User: The target is an aminoglycoside phosphotransferase from Pseudonocardiaceae, possibly just one domain of it.

Target sequence: MTDKDTLMWEARAQPGKLDQLLAWIDSTALPHLRKQPQFRSADVFRSAEDRAVVVIRFTGQLAPLPQPPAELLRREVHQWPFRYLGSA

Starting nanobody, numbered sequentially: QVQLVESGGGLVQAGGSLRLSCTASGRDASDYGMAWFRQAPGKERDRVSAIGAYLSLTWYHDSVKGRFTISRDNAKNTVYLQMNSLKPEDTAVYYCAAINYLSGGSPDDIVYWGQGTQVTVSS

Backbone model:
């Protein structure tokens, strides 16, 4: 994990709950992340089929996101650590 | 400490419109997600709409979707609820609320409440 500085976090909402999940991300997850000393940035995405993705960059060790309310999710959150290579 | 002051309530006929305002004051007031709740007599306080802290992502209860619009102006530390096509069942005391995320952020982390403003919709 010391070689990874980026977390890709992905969740699938219950049908009709994606807006509520996104509002939770913006009201709870993002404030939590922004208080971590190693937090660099977060990008938030939505797709069809009730999916939300957050890509979080850190200056050091990865920090976990809080768990969403279970009733908003169709299944457990998936996440993977990555190494940031740059942007174009 | 954050203090929340609602305004804009009143009496309106069915089909009419009102805009509620909630002005926040205090340190870091713009870092909160914000929500509107309402409570009709004899009923529990229900969430109506919410807006996120940083991306202004919004959520609406199904009973108000398409009729109500939540927005925020961080320069004024104010959250608005534009209520259109009002119905008698929208009659309630409306409360502004802020989420305290210092404890890690659960749905039960509503920490600051406004005093409430009455909205009455007559038929």
């Amino acid at each position: 994990m010391t070689d990874k500085d980026t977390l890709m976090w992905e969740a699938r909402a219950q049908p009709g709950k994606l807006d509520q999940l996104l509002a939770w991300i913006d009201s709870t997850a993002l404030p939590h992340l922004r208080k971590q000393p190693q937090f660099r940035s977060a990008d938030v995405f939505r797709s069809a089929e009730d999916r939300a993705v957050v890509v979080i960059r850190f200056t050091g060790q990865l920090a976990p996101l809080p768990q969403p309310p279970a009733e908003l999710l169709r299944r457990e959150v998936h996440q993977w650590p990555f190494r940031y290579l740059g942007s174009a | 400490q954050v203090q929340l002051v609602e305004s804009g309530g009143g009496l309106v006929q069915a089909g009419g419109s009102l805009r509620l305002s909630c002005t926040a004051s205090g340190r870091d007031a713009s870092d909160y997600g914000m929500a509107w709740f309402r409570q009709a007599p004899g009923k529990e306080r229900d969430r109506v709409s919410a807006i996120g802290a940083y991306l202004s992502l919004t959520w609406y209860h199904d009973s108000v979707k398409g009729r109500f619009t939540i927005s925020r102006d961080n320069a004024k530390n104010t959250v608005y609820l534009q209520m259109n096509s009002l119905k008698p069942e929208d009659t309630a005391v409306y409360y502004c609320a802020a989420i305290n995320y210092l404890s890690g952020g659960s749905p039960d982390d509503i920490v600051y409440w406004g005093q409430g403003t009455q909205v009455t919709v007559s038929s």

All structures and outcomes here are computed, with each mutant's effect inferred from how a model rates the predicted interface.

What happens with S to G at position 56 and I to V at position 110?

Expert: This mutant ranks far worse than the start, which remains the incumbent. Binder S56, in CDR2, had a backbone hydrogen bond to target D26, while I110, in CDR3, had no stable contact. The mutant cannot be placed reliably, and the old contacts don't explain why.

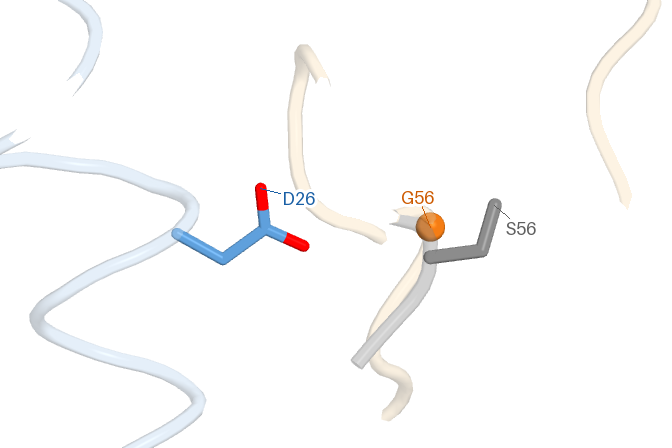
S to G at position 56 near target D26, with old side chains gray, new ones orange and target residues blue. Throughout, dashed lines are the polar contacts of just the one model drawn; the text follows the consensus of the predictions, so the two can differ.

User: What about S to G at position 56, Y to P at 101 and G to L at 104?

Expert: It ranks better and becomes the incumbent. G56 keeps the backbone bond to target D26, so serine is dispensable here. In CDR3, P101 retains tyrosine's contact with target P31 but loses K35, and L104 finds no lasting partner. Binder W59 gains a hydrogen bond to target Q20, and binder I99 settles against target S27. Proline may stiffen the loop usefully, though its effect isn't isolated.

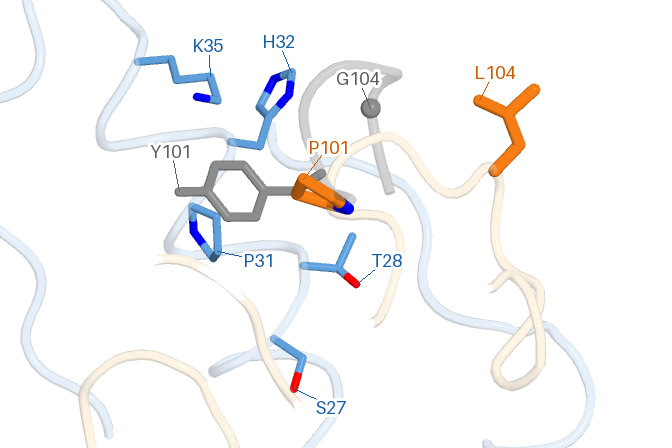
Y to P at 101 and G to L at 104, with target T28, P31 and K35.

User: And G to R at position 56 with G to F at 105?

Expert: The pair is expected to hurt badly. Binder G56 bonded to target D26, and G105 skimmed the target's Q67–P69 loop. No dependable pose emerges, perhaps because large side chains crowd these spots.

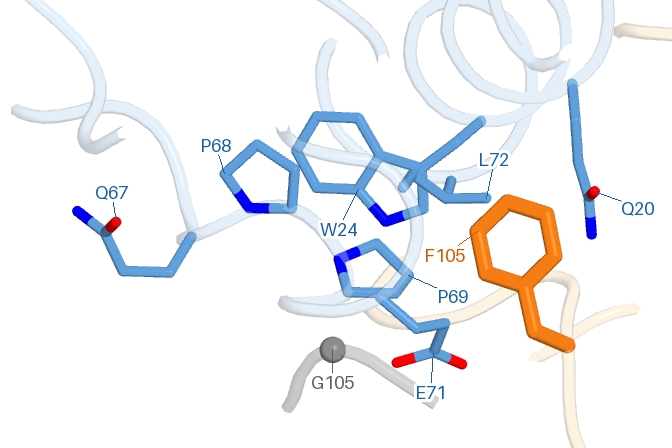
G to F at 105, overlaid on the earlier pose, near target Q67, P68 and P69.

User: How about L to I at position 55, T to I at 58, P to L at 101 and G to D at 105?

Expert: By the score, that is far inferior, and its placement is uncertain. Binder L55 lay against target D26, L30 and V44, and P101 against P31; the other two made only glancing contact. Isoleucine branches nearer the backbone and may fit differently, but any of the four could be responsible.

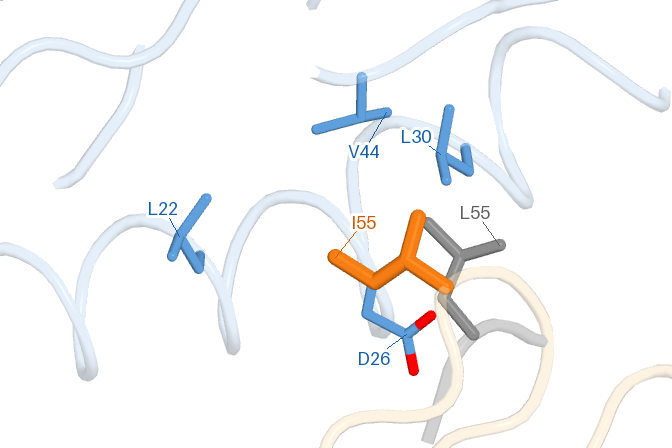
L to I at 55, with target D26, L30 and V44.

User: What of G to P at position 56, W to Y at 59 and S to R at 106?

Expert: This ranks worse. The pose shifts, and none of the new residues holds a contact. Binder position 59 loses target D19 and Q20, while 53, 56 and 57 lose backbone bonds to target D26. Proline has no backbone NH to donate, which plausibly disrupts that cluster.

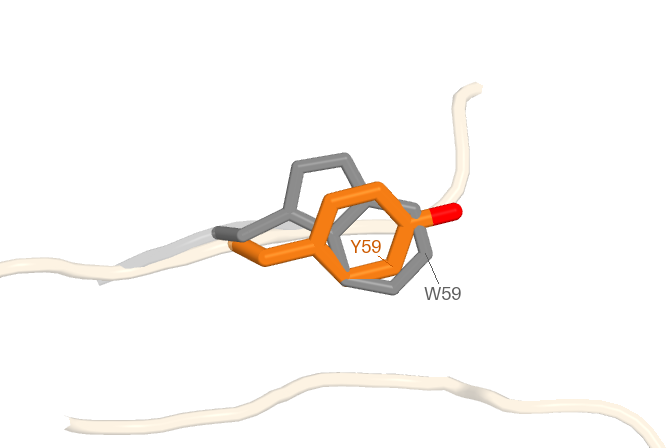
W to Y at 59, with the old binder overlaid on the new pose and no target residue near enough to draw.

User: Suppose we take Y to N at position 54, W to T at 59 and N to K at 100?

Expert: Expect that to hurt greatly. Binder Y54 covered target L30, P31 and R34, W59 met D19 and Q20, and N100 grazed T28. Losing two broad aromatic surfaces may be why no convincing complex is predicted.

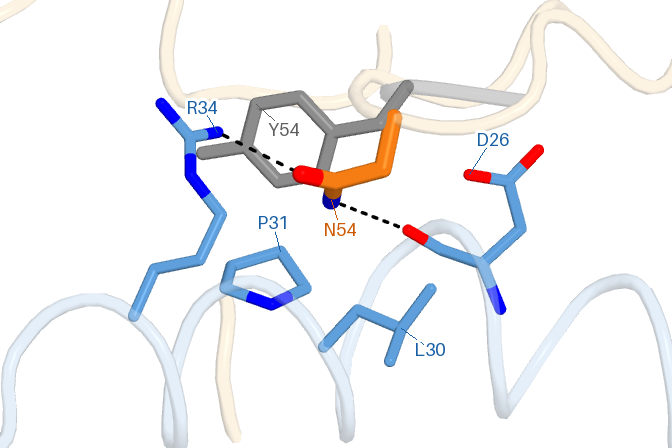
Y to N at 54, with target L30, P31 and R34.

User: And G to S at position 33, Y to R at 54 and I to M at 99?

Expert: The mutant ranks far worse, with no trustworthy pose. Binder G33, in CDR1, brushed target S27, and I99 rested against it. Arginine at 54 would put a positive charge near target R34, one possible cause.

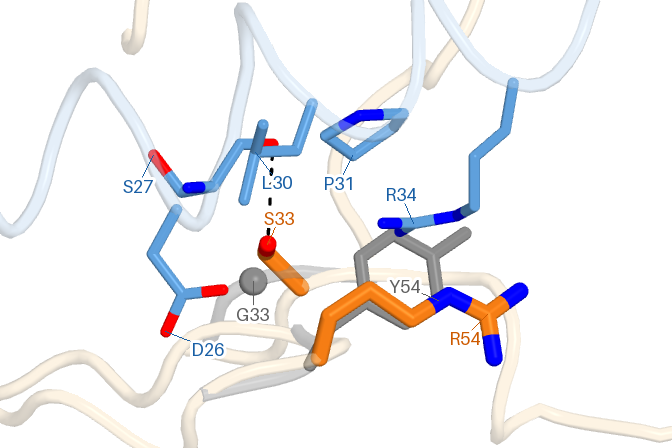
Y to R at 54 and G to S at 33, with target S27, P31 and R34.

User: What do P to L at position 107 and D to N at 109 do?

Expert: They are expected to help, and both enter the incumbent. Binder P107 touched only target P69, whereas L107 also reaches Q20 and L72. Position 109 makes no consistent contact either way. The longer nonpolar side chain is the likelier contributor, although removing a charge may matter too.

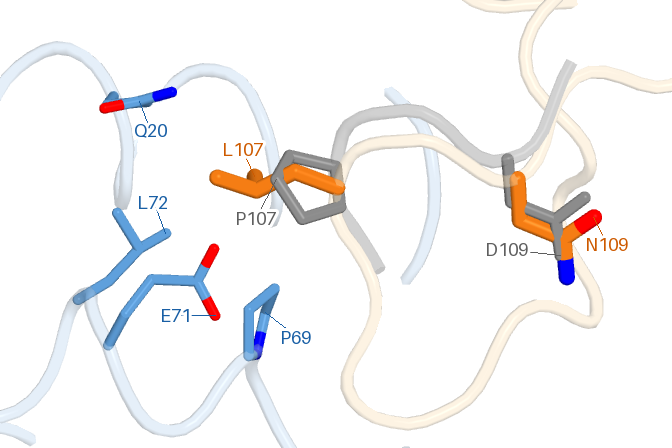
P to L at 107 and D to N at 109, with target Q20, P69 and L72.

User: How about L to P at position 55, P to L at 101, G to N at 105 and L to P at 107?

Expert: Far inferior by the score, this mutant has no credible placement. In the incumbent, binder G105 bonds backbone to backbone with target Q67, and L55's backbone bonds to D26. Proline removes the NH at 55 and probably forfeits leucine's reach at 107.

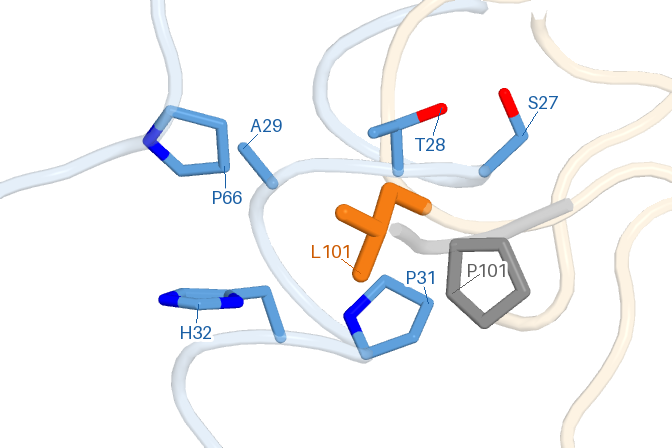
P to L at 101, overlaid on the earlier pose, near target T28, P31 and H32.

User: Consider G to K at position 52, A to Y at 53, L to H at 55 and G to W at 105.

Expert: That ranks far worse, and the pose is unresolved. Binder G52, A53 and L55 all sat by target D26, and G105 by Q67. Added bulk could prevent the close approach that backbone hydrogen bonds require.

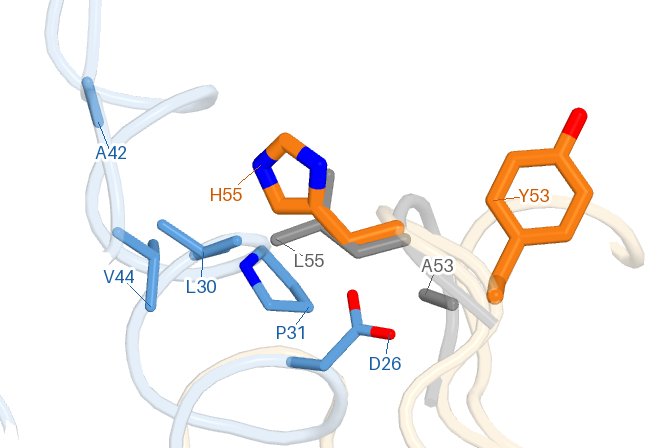
L to H at 55 and A to Y at 53, overlaid on the earlier pose, near target D26, L30 and V44.

User: What about A to Y at position 53, L to K at 55 and W to R at 59?

Expert: These are expected to hurt severely, leaving no reliable pose. Binder A53 bonded to target D26, and W59 to Q20. Lysine at 55 might seem to complement D26, but would probably also face nonpolar target L30 and V44.

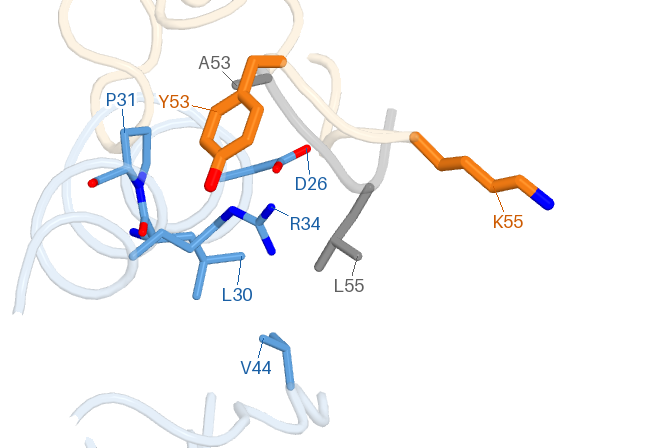
L to K at 55 and A to Y at 53, overlaid on the earlier pose, near target D26, L30 and V44.

User: And D to N at position 31, T to A at 58, P to L at 101 and L to G at 104?

Expert: It is inferior by the score. Binder positions 31 and 58 keep their faint contacts, and L101 still meets target P31. However, the incumbent's L104 leans on target P66, while glycine merely skims Q67, and binder I99 loses target S27. Looser CDR3 packing is a plausible explanation.

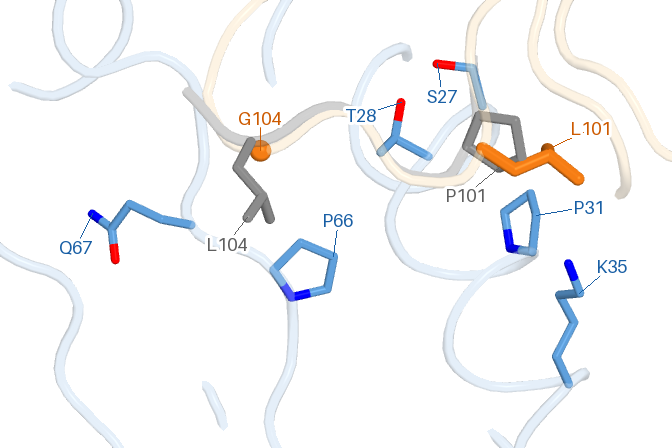
P to L at 101 and L to G at 104, with target P31, P66 and Q67.

User: What happens with W to V at position 59 and N to L at 100?

Expert: The pair ranks far worse and cannot be confidently positioned. Binder N100 only brushed target T28, so suspicion falls on 59: valine offers neither tryptophan's surface against target D19 and Q20 nor a side-chain hydrogen bond.

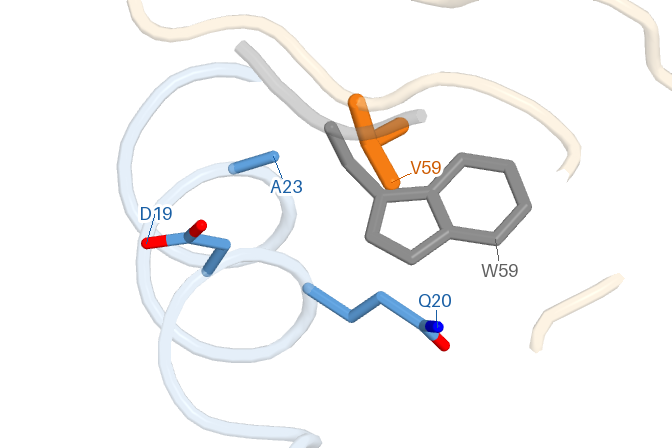
W to V at 59, with target D19, Q20 and A23.

User: How do A to L at position 53, L to S at 55 and G to N at 105 fare?

Expert: They are expected to hurt a great deal, and no clear pose forms. All three original residues made backbone bonds, to target D26 or Q67. Serine also offers little to cover target L30 and V44, which may contribute.

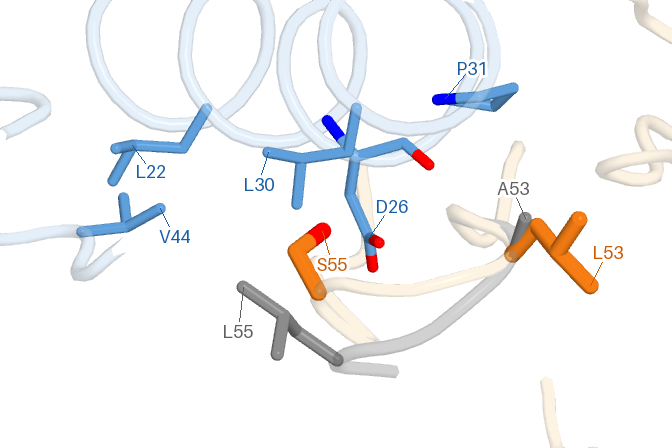
L to S at 55 and A to L at 53, overlaid on the earlier pose, near target D26, L30 and V44.

User: And Y to F at position 54 with P to Y at 101?

Expert: By the score it is far inferior, with an uncertain pose. Binder Y54 lay against target L30, P31 and R34, and P101 against P31. Phenylalanine drops only a hydroxyl, and Y101 was accommodated in the starting design, so the contacts don't explain so large a fall.

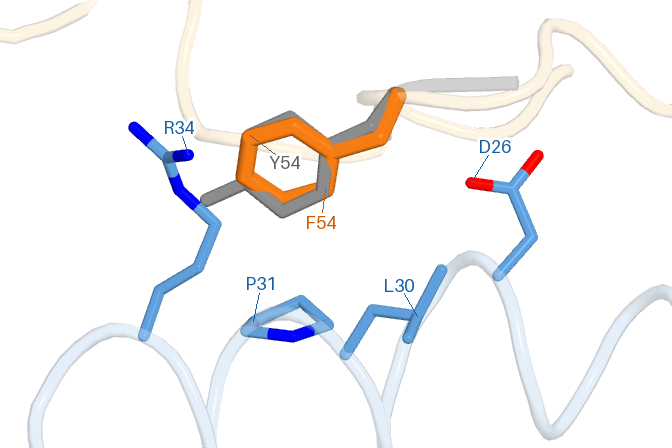
Y to F at 54, with target L30, P31 and R34.

User: What about A to I at position 29 and P to I at 101?

Expert: This ranks worse. Binder position 29 stays out of contact, and I101 adds target K35 to P31. Yet binder L107 loses target Q20, P69 and L72, suggesting that a local gain can unsettle the rest of CDR3.

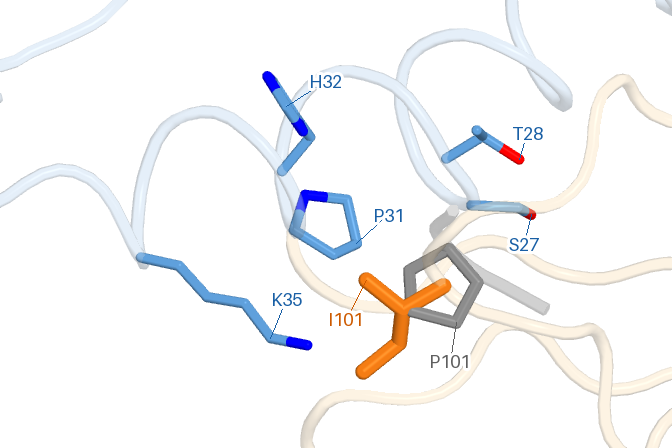
P to I at 101, with target P31, H32 and K35.

User: How about A to I at position 29, N to D at 100, L to F at 102 and S to N at 103?

Expert: Superior by the score, this becomes the incumbent. Binder L102 only grazed target H32, whereas F102 rests against K35, perhaps along lysine's hydrocarbon stem. Binder I29 and N103 have no stable contacts, and D100 still brushes target T28. Binder P101 gains packing and a backbone bond with target H32, and N109 bonds to target T28, though L107 loses Q20. No single mutation can be credited.

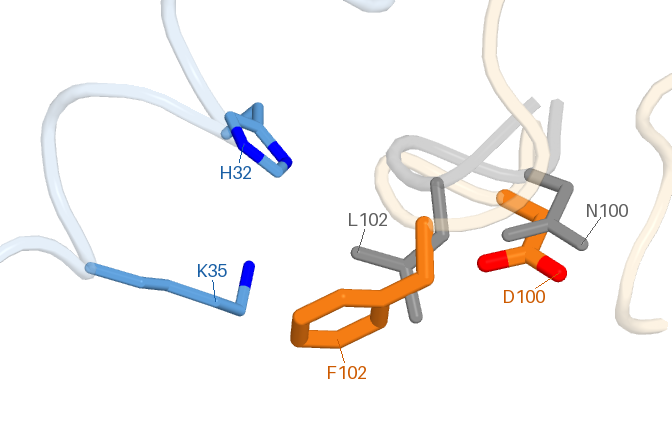
L to F at 102 and N to D at 100, with target H32 and K35.

User: Which design is best overall, and what does this target want?

Expert: That last mutant, which ranks far better than the start and has a confidently predicted interface.

Final sequence: QVQLVESGGGLVQAGGSLRLSCTASGRDISDYGMAWFRQAPGKERDRVSAIGAYLGLTWYHDSVKGRFTISRDNAKNTVYLQMNSLKPEDTAVYYCAAIDPFNLGSLDNIVYWGQGTQVTVSS

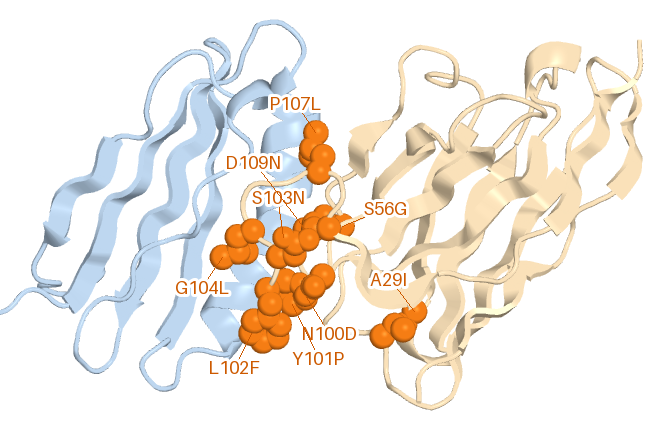
The final complex, with the target pale blue, the binder pale orange and side chains that differ from the start as orange spheres.

The predictions favor a CDR2 whose backbone, at positions 53 to 57, hydrogen-bonds to target D26, with small residues at 53 and 56. Around it, binder Y54 covers target L30 and P31 and bonds to R34, leucines at 55 and 57 meet target V44 and L22 respectively, and W59 supplies an aromatic surface for target Q20.

In CDR3 they favor mostly nonpolar side chains: I99 against target S27, P101 against P31 and H32, F102 against K35, L104 against H32 and P66, and L107 against P69, E71 and L72. Polar N109 bonds to target T28.

Since mutations always came in groups, the cautions are inferences: avoid proline or extra bulk where CDR2 meets target D26, and avoid replacing binder Y54, L55, W59, P101 or G105.